Designing a nanobody against a C40 family peptidase

The target is a C40 family peptidase from Actinomycetes, possibly one domain of a larger protein. The binder is a nanobody, numbered sequentially along its chain rather than by an antibody scheme. Nothing here is measured in a lab: every structure and every outcome is a computational prediction.

Target sequence: MGPLGDRIVSTAASFEGTPYVYGATGPSSFDCSGFTSYVFKKMGISLPRTAQQQYDAVQHISKSQAQPGDLVFMGGSDSIYHVAIYAGNNKIWTAPEPGESVKLGNMFGDVSFGRAR

Starting nanobody: QVQLQESGGGLVQAGESLRLSCAASGGTSSVYALGWFRQAPGKEREFVASIRRSGSRRYAMDFVKGRFTISRDNSKNTLYLQMNSLKPEDTAVYYCAANVFPYGFIDPRAYNYWGQGTQVTVSS

Here is the predicted structure of the unmutated complex.
């Protein structure tokens, strides 16, 4: 687990309780990819706006290679509908959906992993 | 496998109301949420409203808030969309949809099961 990954996860966790709002990019509210973009921006890493664009832009890695601070994508490779920050131990930091807030949550369904430099 | 069938569409004049129904059958115990989407000619399918299977939360997009109400009758496995104060801009094919997992329920790509759609046409 690298120091950058630790900083990404701790930064993600610092937004726990921030409301989900569709289209929001932070810091007062987020959608899923707005959350990942904002957290990575604080690390000096630029991510594209949408979950699909983030998937297309990052190095794809296996679950066995995944470390805390990597990105987790939900959906098919051409139909990504959600993105979150891997927290290790099959957990994610996510801006989940309207009516909820940023939280440490579970992964559901088949997921893929990506690493931003 | 969940099967969904919409009904209740038709031609109405602006300002009138319609009630859409969606009958759900099959393995509905696996469903996380049910929703309505619409697609006008030449546009992408867009989210309208959803309700969790538990019935505990409802969400509707701002462009229909106050005019459209989503509801369900658990005893009949039926989802409804009450559409009041209809405008020509509401003209579209309306789809009932169901997903299995949380997250991203505004995005049609998160939905596993779809009905065939019902046409709503609102004339001026």
């Amino acid at each position: 687990m690298g120091p950058l990954g630790d900083r990404i996860v701790s930064t993600a966790a610092s937004f726990e309780g921030t409301p989900y709002v569709y289209g929001a990019t932070g810091p007062s509210s987020f959608d899923c990819s707005g959350f990942t973009s904002y957290v990575f921006k604080k690390m000096g890493i630029s991510l594209p706006r949408t979950a699909q664009q983030q998937y297309d832009a990052v190095q794809h890695i296996s679950k066995s290679q995944a470390q805390p601070g990597d990105l987790v994508f939900m959906g098919g490779s051409d139909s990504i509908y959600h993105v979150a920050i891997y927290a290790g131990n099959n957990k994610i930091w996510t801006a989940p959906e309207p009516g909820e807030s940023v939280k440490l949550g579970n992964m559901f369904g088949d997921v893929s992993f990506g690493r931003a430099r | 496998q969940v099967q969904l069938q919409e009904s209740g569409g038709g031609l109405v004049q602006a300002g009138e109301s319609l009630r859409l129904s969606c009958a759900a059958s099959g393995g509905t115990s696996s469903v996380y949420a049910l929703g309505w989407f619409r697609q006008a000619p030449g546009k992408e399918r867009e989210f309208v409203a959803s309700i969790r299977r538990s019935g505990s939360r409802r969400y509707a997009m701002d462009f229909v808030k106050g005019r459209f109400t989503i509801s369900r009758d658990n005893s009949k496995n039926t989802l409804y969309l009450q559409m009041n104060s209809l405008k020509p801009e509401d003209t579209a094919v309306y789809y009932c949809a169901a997903n299995v997992f949380p997250y991203g329920f505004i995005d049609p790509r998160a939905y596993n099961y779809w009905g065939q759609g019902t046409q709503v046409t609102v004339s001026s």

The site spans strands and loops. Target M74, H82, I92 and T94 sit in strands, as do S79 and Y81. The loops contribute aromatic Y22 and F108 and a stretch from P96 to E100 containing two glutamates. Each design is made from, and compared with, the best so far, called the parent sequence.

1. F101S/I106S, both in CDR3, is predicted to weaken binding. Binder F101 rests against target F108 and G109, whereas serine touches F108 and Y81 and hydrogen-bonds to the latter. Binder I106 lies against target Y22 and P98, but S106 reaches only Y22. Elsewhere, binder M61 gains contact with Y22, while binder Y32 loses its hydrogen bond to target E97, Y103 loses target T94, and F105 loses P98. This design alone cannot apportion the blame.

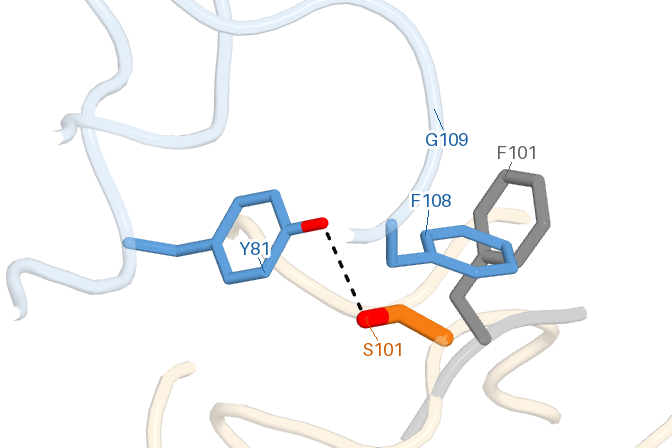
F101S beside target Y81, F108 and G109, with the old side chain in gray, the new one in orange and target residues in blue. These views use one predicted model apiece and draw its polar contacts as dashes; the text goes by what most predictions agree on, which may be fewer bonds.

2. F101S alone is predicted to be neutral. Serine again gives up target G109, keeps F108 and hydrogen-bonds to Y81, while binder V100 now meets F108. These gains may offset the missing ring. The previous setback therefore seems to involve I106S, alone or in combination, and the parent sequence stays.

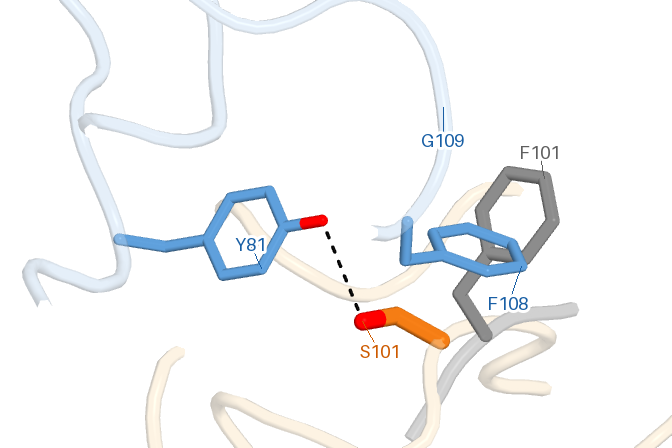
F101S with target Y81, F108 and G109.

3. Y32R/Y103W underperforms in silico by a wide margin. In the parent sequence, CDR1 residue Y32 touches and hydrogen-bonds to target E97. CDR3 residue Y103 nestles among target M74, H82, I92, T94, P96 and F108 and hydrogen-bonds to the N106 backbone. The variant cannot be placed reliably on the target. Tryptophan may be too bulky for that pocket, but either substitution could be responsible.

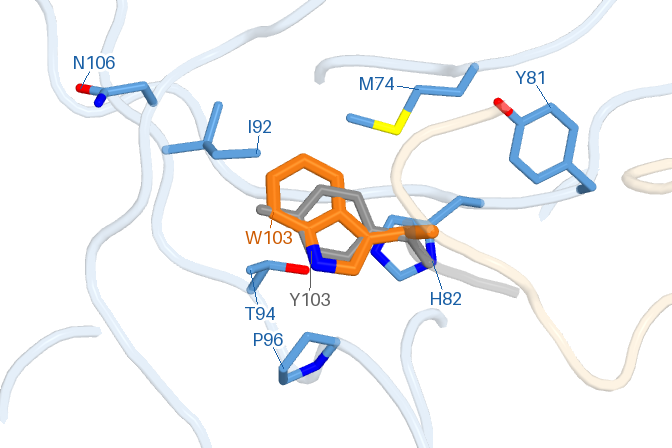
Y103W with target M74, Y81, H82, I92, T94, P96 and N106.

4. Y103G is predicted to destabilize the complex severely, and no dependable binding mode emerges. Glycine removes the ring and hydroxyl together, presumably leaving the largely nonpolar pocket empty. Its flexibility might also loosen the binder's backbone hydrogen bond to target E97.

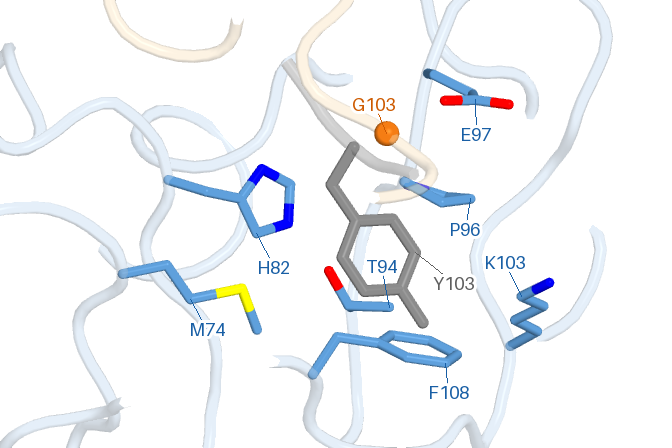
Y103G laid onto the earlier design's pose, with target M74, H82, T94, P96, E97 and F108.

5. With R109D, in CDR3, the modelled interaction gets much weaker. Binder R109 only leans against target S79, yet the variant has no trustworthy placement. That modest contact hardly explains so large an effect. One possibility is that a negative charge is unwelcome near target D78.

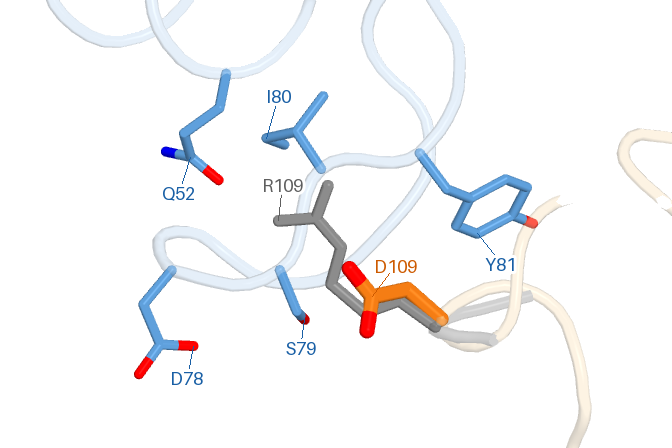
R109D laid onto the earlier design's pose, with target Q52, D78, S79, I80 and Y81.

6. R57L/D107L is predicted to be strongly deleterious. In CDR2, R57 forms a salt bridge with target E100 and a hydrogen bond to the G99 backbone, neither of which a leucine side chain can make. In CDR3, D107 sits against target Y81. The variant's position is too uncertain to read new contacts, and the two effects cannot be separated.

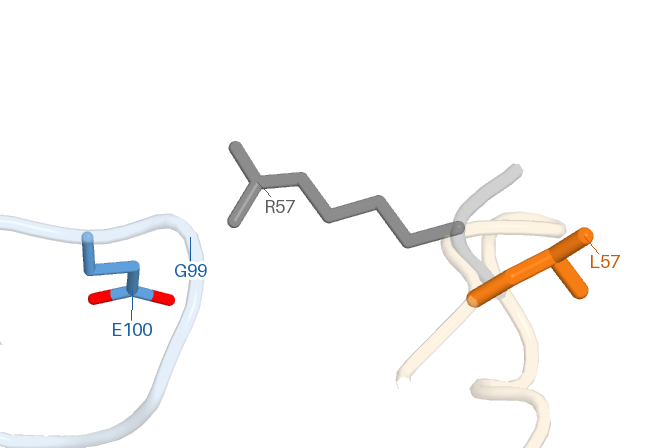
R57L laid onto the earlier design's pose, with target G99 and E100.

7. R52I, in CDR2, is predicted to weaken binding sharply. Binder R52 forms salt bridges with target E97 and E100, and without it the nanobody finds no convincing orientation. A short, branched hydrocarbon probably leaves those carboxylates without a key partner.

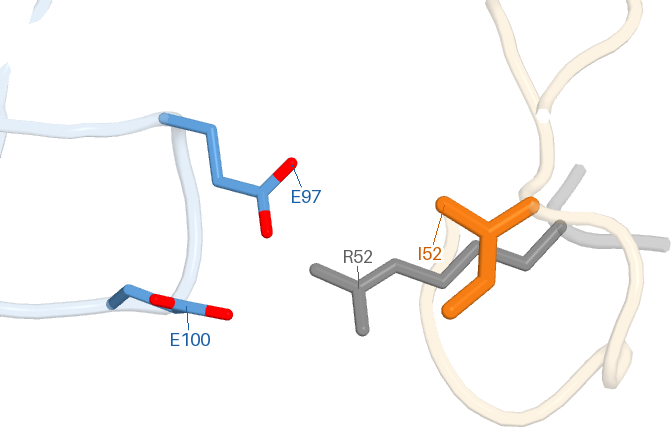
R52I with target E97 and E100.

8. Y103Q falls far behind the parent sequence in silico, leaving the arrangement of the complex unresolved. Glutamine can hydrogen-bond, but it lacks the broad ring that lies among target M74, H82, P96 and F108. Together with the glycine result, this suggests that filling the pocket with a ring matters.

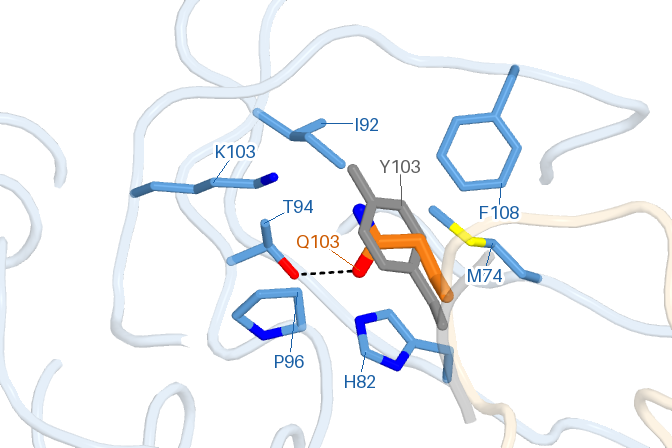
Y103Q with target M74, H82, I92, T94, P96 and F108.

9. Under Y32N/D107H, the modelled interaction becomes far weaker. Asparagine may be too short to reproduce binder Y32's hydrogen bond to target E97, while histidine replaces the aspartate beside target Y81. With no reliable structure and both positions changed, the cause remains open.

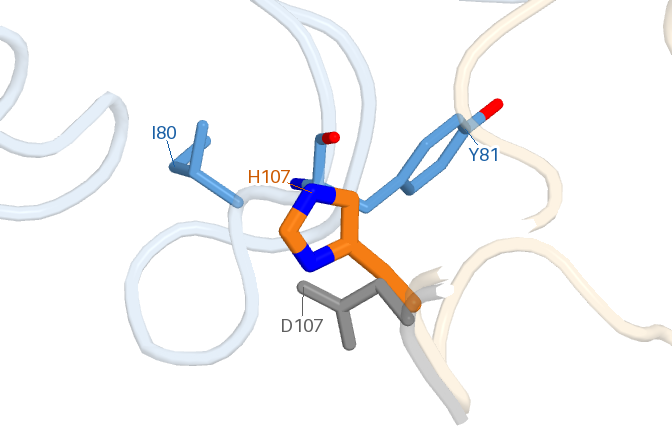
D107H with target I80 and Y81.

10. R52Y is predicted to destabilize the complex greatly, again leaving the nanobody's placement in doubt. Tyrosine offers size and a hydrogen-bond donor but cannot form salt bridges with target E97 and E100. Since isoleucine also fares poorly, positive charge is the likely requirement.

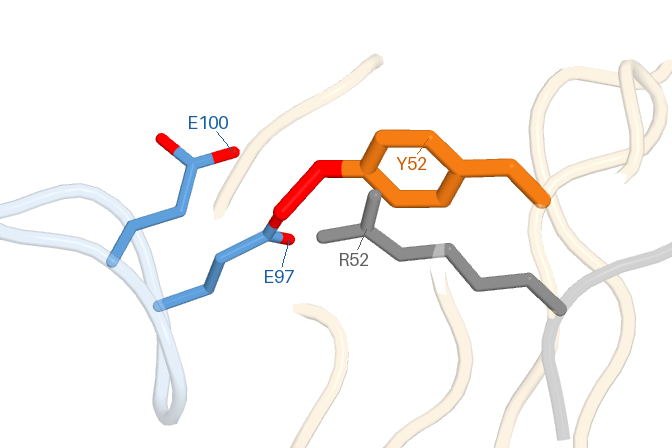
R52Y with target E97 and E100.

11. Y59D, in CDR2, underperforms badly in silico and yields no credible binding geometry. Binder Y59 lies against target P98, a common pairing of an aromatic ring with proline. Aspartate removes that surface and brings negative charge toward an acidic loop, and either could account for the result.

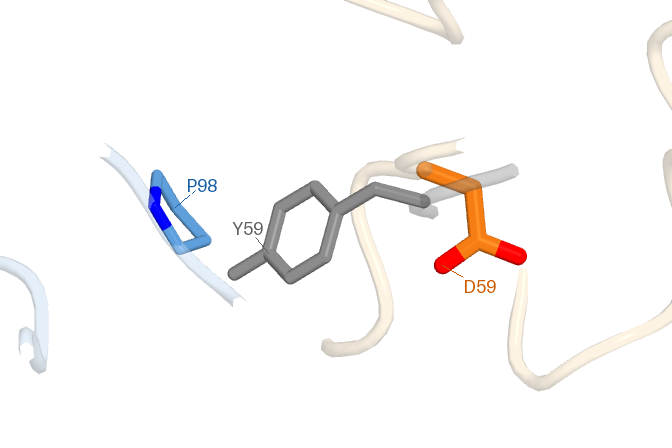
Y59D with target P98.

12. F101G leaves predicted binding about unchanged. Glycine only grazes target F108 and no longer meets G109, and binder F105 loses contact with target P98. As with serine, the phenylalanine ring appears dispensable despite its contacts. The starting nanobody remains the parent sequence.

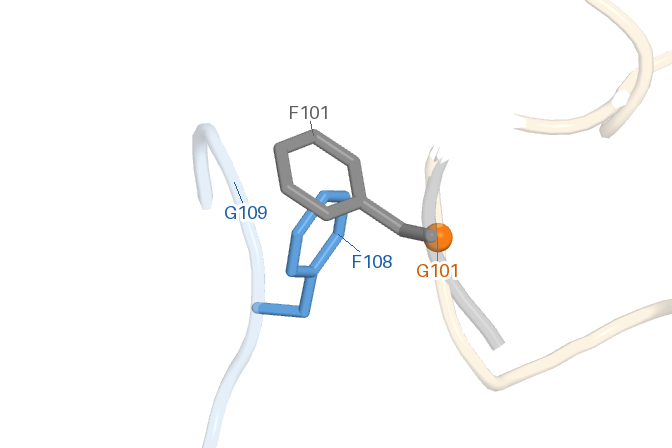
F101G with target F108 and G109.

13. R57Y/D107H is predicted to strengthen binding. Binder Y57 gives up arginine's salt bridge to target E100 and hydrogen bond to G99, and instead lies against P98 and G99. Binder H107 keeps the contact with target Y81, and binder M61 picks up target Y22. Flat rings may suit these surfaces better than the leucines of design 6, though neither substitution can be credited alone. D107H also appeared in design 9, which casts suspicion on Y32N there. Both substitutions enter the parent sequence.

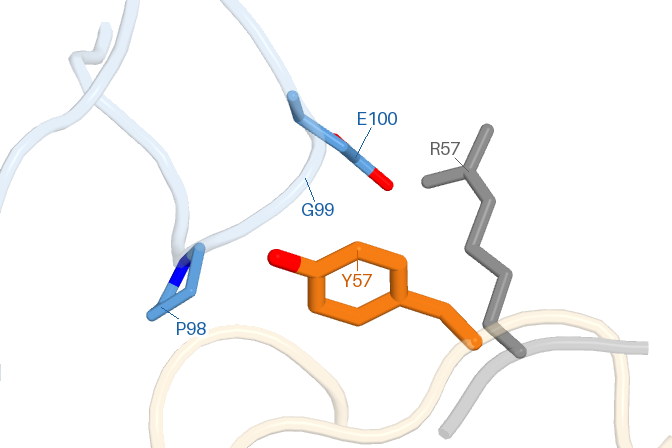
R57Y with target P98, G99 and E100.

14. I106S, on this new parent sequence, outperforms it in silico. Serine lets go of target P98 and only brushes Y22. Neighbouring binder F105 now settles against target Y20 and Y22, and binder R109 gains a hydrogen bond to target S79. Meanwhile, F105 loses target E97 and binder Y103 loses target I92. The smaller side chain may make room for F105, but the contrast with design 1 suggests that the benefit depends on the surrounding sequence. I106S is carried forward.

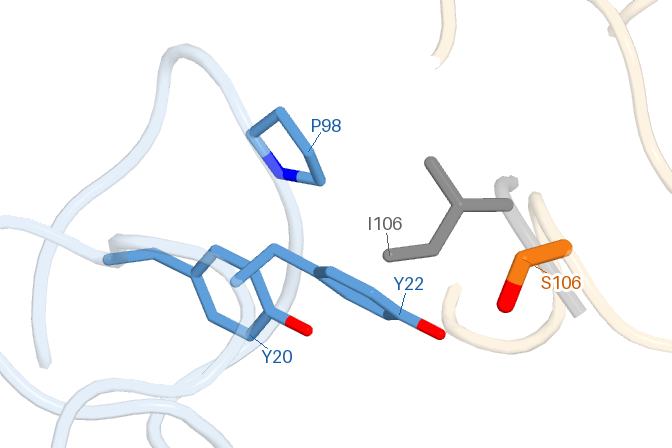
I106S with target Y20, Y22 and P98.

15. R58T/N99R is predicted to stabilize the complex. Binder position 58, in CDR2, has no persistent target contact before or after. In CDR3, N99 has none either, but R99 forms a salt bridge with target E97. Binder Y32 adds a hydrogen bond to target E100, binder R52 fits against E100, and binder Y103 regains target I92. The new charge pair is a plausible explanation, although N99R is never tested alone. Both substitutions are kept.

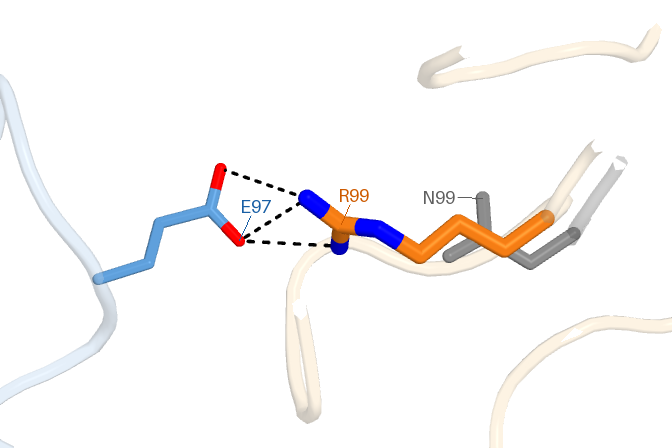
N99R with target E97.

The best design overall carries R57Y/R58T/N99R/I106S/D107H. It far outperforms the starting nanobody in silico, and its interface is predicted with confidence.

Final nanobody: QVQLQESGGGLVQAGESLRLSCAASGGTSSVYALGWFRQAPGKEREFVASIRRSGSYTYAMDFVKGRFTISRDNSKNTLYLQMNSLKPEDTAVYYCAARVFPYGFSHPRAYNYWGQGTQVTVSS

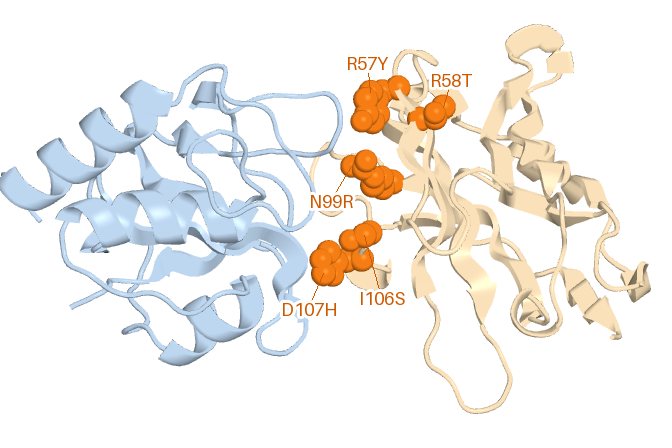
The whole final complex, with the target in pale blue, the binder in pale orange and side chains that differ from the start as orange spheres.

For this target, the predictions favor a tyrosine at binder position 103, filling the pocket lined by target M74, H82, I92, T94, P96 and F108. They favor arginine at binder 52 facing target E97 and E100, supported in the best design by binder R99 and Y32. Aromatic rings suit target P98, which is met by binder Y57, Y59 and F105, the last also reaching target Y20 and Y22. Binder H107 and R109 cover the edge formed by target S79 and Y81.

Binder position 101 tolerates small residues, and serine at 106 is predicted to help in the Y57/H107 background. The substitutions to avoid are those that remove the ring at 103, remove the charge at 52, or put aspartate at 59 or 109. Binder Y32 is safest kept, though it is only ever changed alongside another residue.